# Designing a minibinder against a LysR family regulator

How do you satisfy a protein surface that offers both backbone hydrogen-bonding groups and greasy side chains, with arginines around the rim? That is the problem posed by this site on a LysR family transcriptional regulator from Gammaproteobacteria. The 64-residue starting binder pairs two strands with the target's strands and lays a helix over the neighboring hydrophobic surface. All structures and binding outcomes here are predictions from modeled interfaces, not measurements.

Target sequence: MHKTTLEQWALLEKVVELGSFARAAEETNRSQSSVSYNLALLQERLGVALLAPSGRRAVLTPAGELLLNQVKPLLQAFAYVETHAATLRNGARTRLDLVVDSIFPRQRLFAILRQFQQRYPQTQVQAHRSAGKPG

Starting binder: MDVIVRIEVSPEEFKSALDFAFEVFPEEAIKTGSRVTIKGVNLPEEEEEYFEEVKKRFEKLIRR

Modelled complex:
């Protein structure tokens, strides 16, 4: 089990985004005490302060900024998995389709596609010749 | 003869993959006078507006 939850990190992100515990509580349909408790628990379980007071507001500590920046792409990745599941229910996958005409140099096309595969090793890249007109 | 390139990408990597395609394909198309069109299939909802913006720029650069 993880020490912290995605919900706790999402709450931290929301508080920072909105600049207000009250607004974060309202947007997430929670009481302010629930938001405060969860962020306190997050920090306690990590043993690191992520927020510090700045006047009437709470702001990210340097550790909070570092860690939240590392967690943001993880939150996005989790959201993308849920979106991907929705596309699987519809029987289709996210993809980019490009149509490249005959003038485009083939050696350069394949070099670009190799770069895609090297940069994104989890992607599938396929190239198929068109059947011609009107196909 | 046209070539249809299909790049199946995780939703997580979609924006990055789209940015990379926009970095490399229009430059080659302009240099060679070739045509390249791009289409998104089953896009993440949060990226649909960004895709349409990139597509418009893509088409504008190449159709000129």

Mutated residues always belong to the binder, and the partners they touch belong to the target.

## D2S, A29S and V36R

Binder Asp2 rests on Val99 and pairs its backbone with Ser130, Ala29 grazes Phe104, and Val36 sits against Val100 and Phe104. The predicted interaction between the target and this variant suffers badly. No reliable bound structure emerges, so contacts cannot explain why, though putting arginine on a hydrophobic patch is a plausible cause.

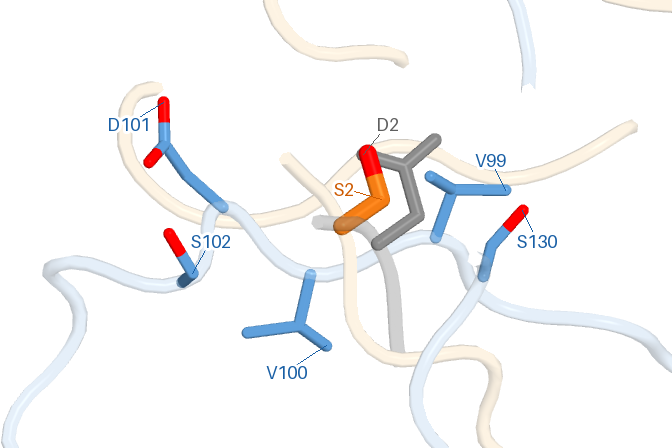
D2S near target Val99, Asp101 and Ser130, with the old side chain gray, the new one orange and target residues blue. Dashes in these pictures mark polar contacts in a single prediction; the discussion ignores those that don't recur across predictions.

## V3Q, A21W and K39R

Binder Val3 nestles against Arg106, Leu109 and Ala127, Ala21 touches Phe116, and Lys39 pairs its backbone with Asp97. The combination is a large predicted loss for binding. Trp21 adds Leu98 and Arg39 forms a salt bridge with Asp97, but Gln3 keeps only its backbone bond to Val100. Lost packing at position 3 or crowding by tryptophan could outweigh the additions.

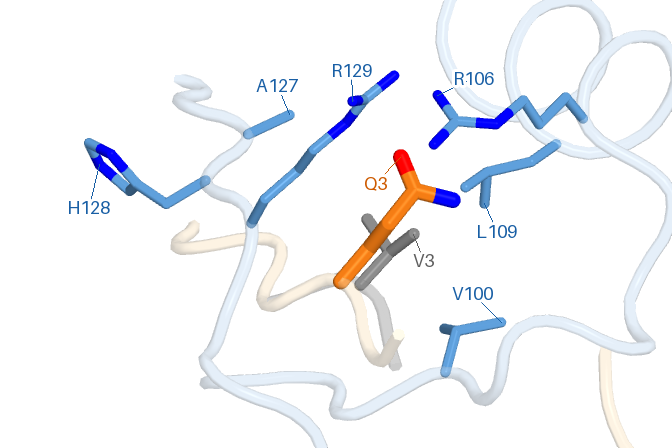
V3Q among target Val100, Arg106, Leu109 and Ala127.

## D2E, E12I and E28R

Binder Asp2 contacts Val99 and Ser130, Glu12 has no consistent partner, and Glu28 touches Phe104 and forms a salt bridge with Arg108. Introduced into the binder, these mutations give a predicted affinity that is severely compromised. Glu2 keeps the old contacts and Ile12 reaches Val81, while Arg28 puts a positive charge beside Arg108. Replacing attraction with repulsion probably contributes.

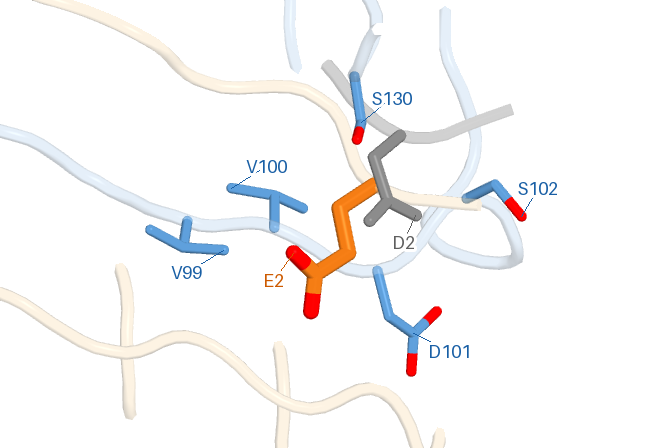
D2E beside target Val99, Asp101 and Ser130.

## P11K, L18S and F20R

Binder Pro11 brushes Thr94, Leu18 leans on Leu96, and Phe20 lies across Gln115, Phe116, Arg119 and Tyr120. Introducing these mutations leaves the predicted affinity essentially unchanged. Lys11 stays marginal, Ser18 hardly reaches Leu96, and Arg20 still touches both aromatic rings despite nearby Arg119. Arginine's long aliphatic stem may substitute for the phenyl ring.

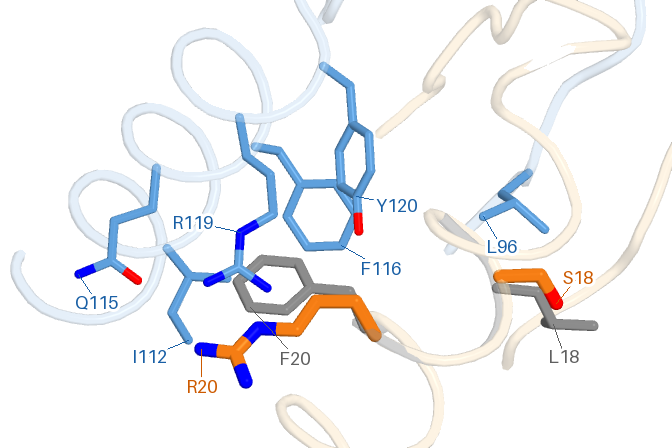
F20R and L18S with target Leu96, Phe116, Arg119 and Tyr120.

## E12A and R35P

Binder Glu12 has no regular contact, while the Arg35 backbone hydrogen-bonds to both the backbone and side chain of Asp101. The modeled interaction with the target suffers greatly. Ala12 finds no partner, and Pro35 keeps only the backbone pairing as a hydrogen bond. Proline lacks an amide hydrogen and stiffens the loop, making it the likelier cause.

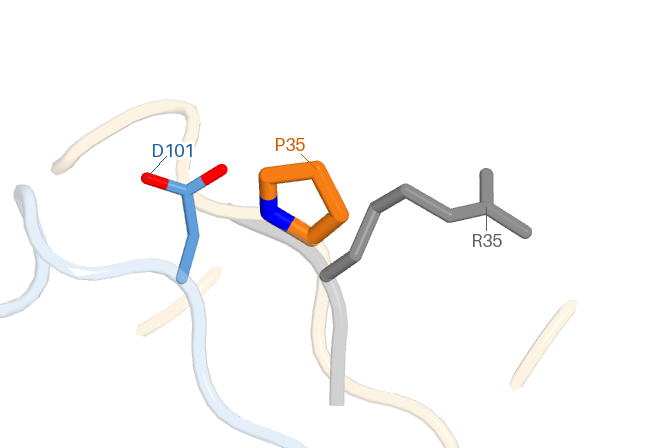
R35P next to target Asp101.

## V9M and E13M

Binder Val9 pairs its backbone with Thr94 and touches Thr123, while Glu13 lies against Tyr120. This pair is a predicted gain for binding and becomes the best design so far. Met9 now settles against Thr94, and Met13 spans Tyr120 and Gln122, although binder Ser16 loses its hydrogen bonds to Tyr120. Flexible, nonpolar side chains may fit this edge better, but neither mutation is tested alone.

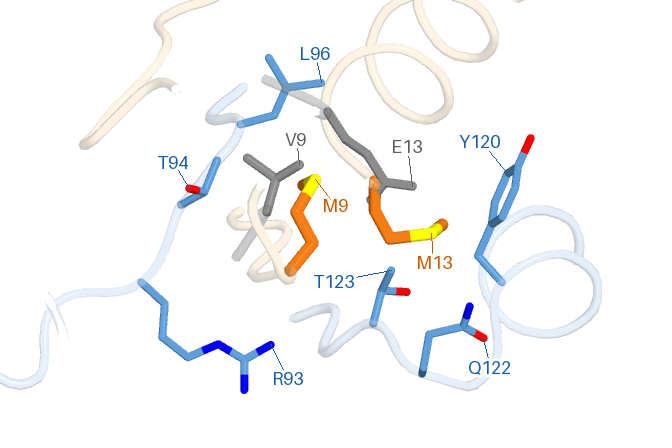
V9M and E13M among target Thr94, Tyr120, Gln122 and Thr123.

## V3T and F20W

With both methionines carried forward, binder Val3 touches Arg106 and Leu109, and Phe20 touches Phe116. These mutations give a computed affinity that is conserved. Thr3 gives up Arg106 but holds Leu109, and Trp20 adds Ile112. Threonine's valine-like branching probably preserves packing that glutamine does not.

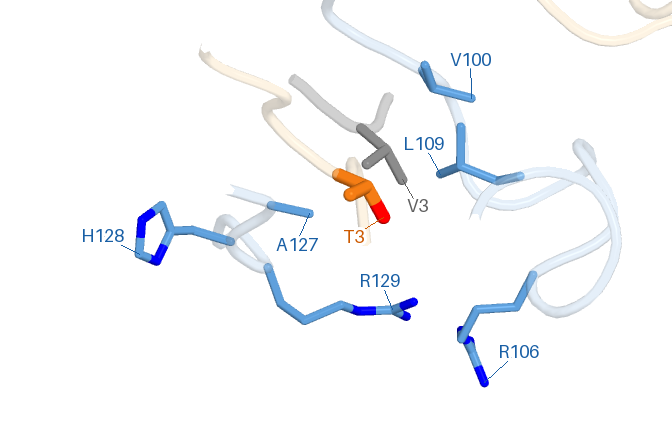
V3T near target Val100, Arg106 and Leu109.

## S10H and F14D

Binder Ser10 skims Arg93 and Thr94, while Phe14 covers Thr94 and Leu96. Introducing this pair sharply decreases the predicted affinity. His10 reaches His84, but Asp14 makes no lasting contact. A small carboxylate is presumably a poor replacement for a ring covering leucine.

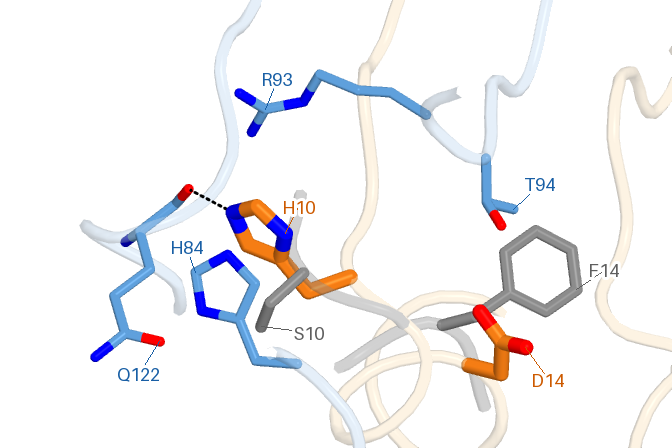
S10H and F14D near target His84, Arg93 and Thr94, with the old binder superimposed on the new pose.

## E8D, F25N and A29H

Binder Glu8 touches Arg95 and pairs with Gln124, Ala29 grazes Phe104, and Phe25 sits among Leu98, Phe104, Leu109 and Ile112. The predicted interaction between the target and this variant suffers heavily. Asp8 keeps its partners and His29 meets Phe104, but Asn25 leaves the hydrophobic cluster and only brushes Arg108. That vacated pocket is the most likely explanation.

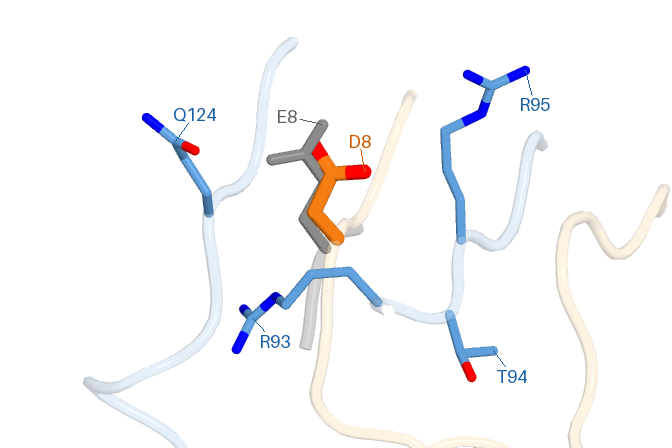
E8D near target Arg95 and Gln124, with the old binder superimposed on the new pose.

## E8D and F20W

Binder Glu8 again starts out against Arg95 and Gln124, and Phe20 against Phe116. The pair is predicted to be binding-neutral. Asp8 adds contact and a backbone hydrogen bond with Arg93, and Trp20 adds Ile112. Tolerance of E8D here suggests that the previous loss comes from F25N, A29H or both.

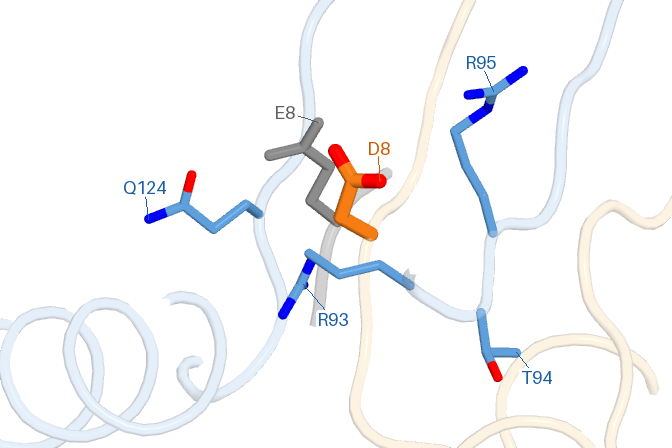
E8D with target Arg93, Arg95 and Gln124.

## M9H, A17L and T37S

Binder Met9 lies on Thr94, Ala17 touches Phe116, and Thr37 pairs its backbone with Val99. Together, these mutations give a predicted affinity that is badly compromised. His9 and Ser37 keep the old contacts, and Leu17 adds Tyr120 and Thr123, while binder Val3 slips off Arg106 and Phe14 off Thr94. Leucine might wedge the helix outward, but the contacts do not settle the cause.

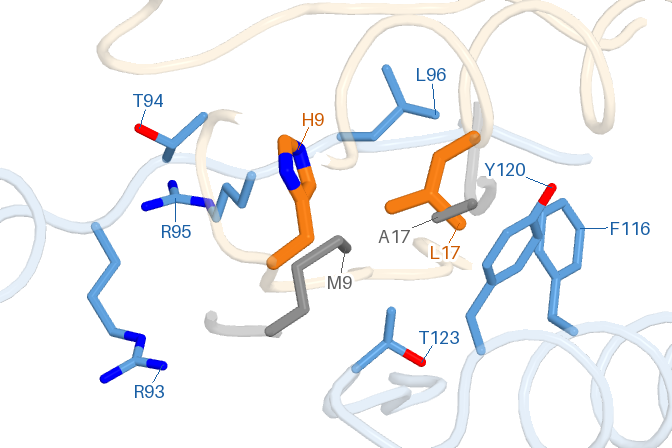
M9H and A17L among target Thr94, Phe116, Tyr120 and Thr123.

## V3T, E8D and K39S

Binder Val3 contacts Arg106 and Leu109, Glu8 contacts Arg95 and Gln124, and Lys39 pairs with Asp97. Introducing these mutations leaves the modeled affinity about the same. Thr3 loses Arg106, Asp8 picks up Arg93, and all three keep their backbone pairing, which probably explains the tolerance.

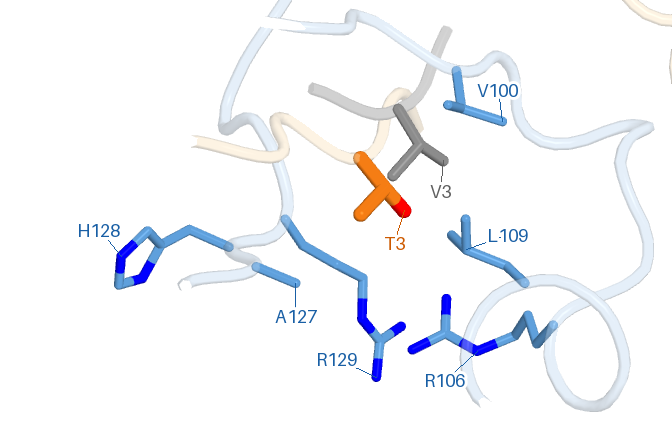
V3T beside target Val100, Arg106 and Leu109.

## M1S, S16A and A21V

Binder Met1 touches Arg129 and hydrogen-bonds to Arg106 through its backbone, Ser16 rests on Tyr120, and Ala21 only just reaches Leu96 and Leu98. The predicted interaction benefits, making this variant the best design so far. Ser1 retains Arg106, Ala16 retains Tyr120, and Val21 sits firmly against Leu96. Valine may fill a gap too small for tryptophan, though the three mutations share the credit.

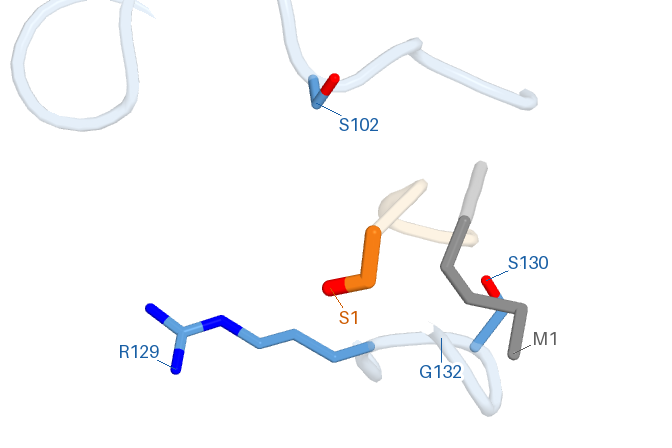
M1S near target Ser102, Arg129 and Ser130.

## S1Y and A29L

In the updated binder, the Ser1 backbone bonds to Arg106 and Ala29 lightly touches Phe104. This pair is a large predicted loss for binding. Tyr1 contacts Arg106 and hydrogen-bonds to Arg129, and Leu29 presses on Phe104, but binder Val36 loses Phe104 and Val21 loses Leu96. The added bulk may displace existing packing.

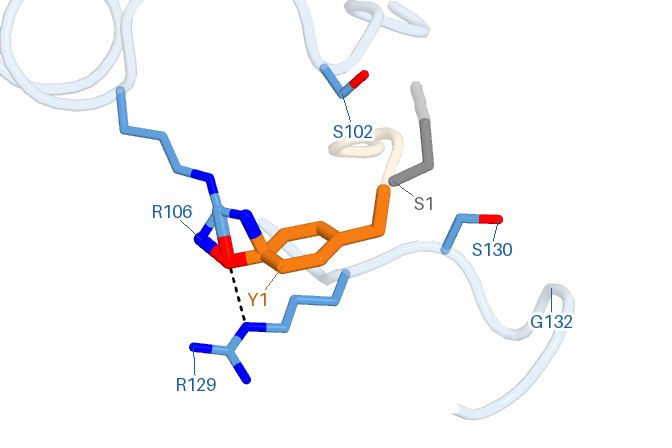
S1Y with target Arg106, Arg129 and Ser130.

## R6K, E12K and L43R

Binder Arg6 lies against Arg95 and pairs with Gln126, Glu12 now touches Tyr80 and hydrogen-bonds to His84, and Leu43 grazes Thr94 and Arg95. These mutations give a computed affinity that is severely compromised. Lys6 keeps its contacts, but Lys12 and Arg43 find no stable partners and the binder shifts. Losing the His84 bond or adding positive charge near Arg95 could be responsible.

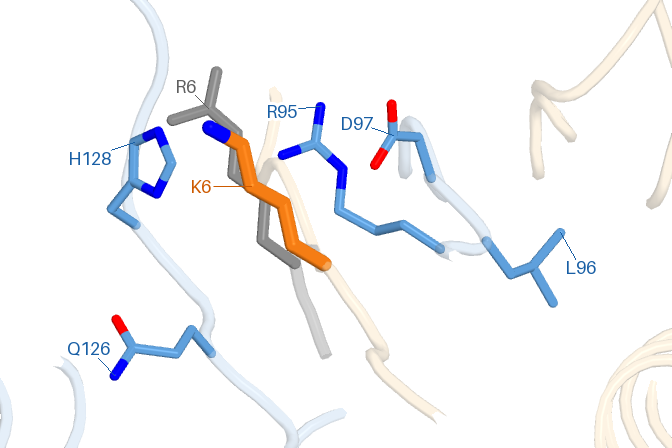
R6K beside target Arg95, Asp97 and Gln126.

## V3T and K39S

Binder Val3 leans on Arg106 and Leu109, and Lys39 pairs its backbone with Asp97. Introducing the pair leaves the predicted affinity roughly unchanged. Binder Thr3 and Ser1 both lose contact with Arg106, but Leu109 packing and strand pairing persist, apparently enough to hold the interface.

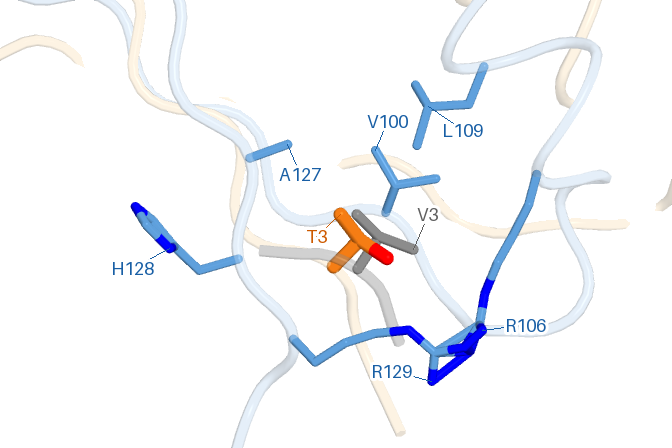
V3T among target Val100, Arg106 and Leu109.

## S34A and K39S

Binder Ser34 rests against Ile103 and Phe104, and Lys39 pairs with Asp97. The modeled interaction between the target and this variant is essentially unaffected. Ala34 and Ser39 keep the same contacts, suggesting that neither the hydroxyl nor the lysine charge contributes much.

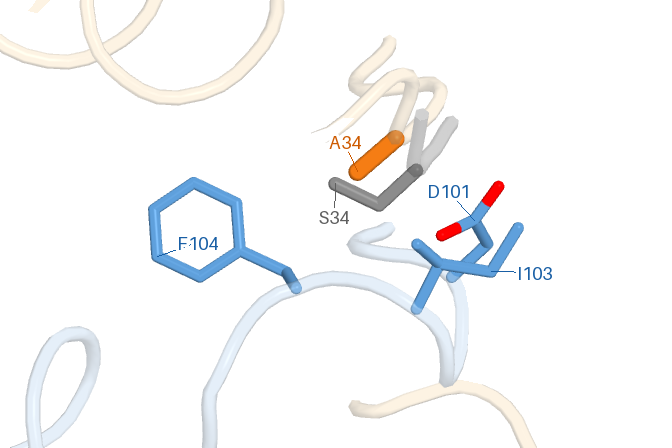
S34A next to target Asp101, Ile103 and Phe104.

## The final design

The best design overall carries M1S, V9M, E13M, S16A and A21V, and is predicted to bind better than the starting binder.

Final binder: SDVIVRIEMSPEMFKAALDFVFEVFPEEAIKTGSRVTIKGVNLPEEEEEYFEEVKKRFEKLIRR

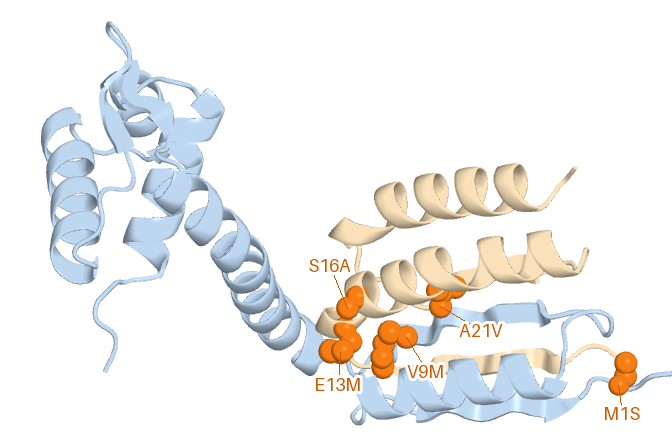
The final complex, with the target pale blue, the binder pale orange and the mutated side chains as orange spheres.

## What this target wants

The predictions favor intact backbone pairing along binder residues 2–9 and 35–41, supported by hydrophobic side chains. Binder Val5 and Ile7 meet target Leu98, Leu113 and Phe116, Phe14 covers Leu96, and Phe25 and Val36 flank Phe104. The favored design also has methionines at 9 and 13, small residues at 1, 16, 17 and 29, valine at 21, and Glu28 facing target Arg108.

Binder position 3 accepts valine or threonine, 8 either acid, 20 an aromatic ring or arginine, 34 serine or alanine, and 39 lysine or serine.

Since mutations come in groups, the warnings are inferences. The predictions disfavor polar or charged replacements at binder positions 14, 25 and 36, proline at 35, extra bulk at 17 and 29, tryptophan at 21, and positive charge at 12, 28 and 43. Above all, they favor added contacts that leave the existing hydrophobic packing in place.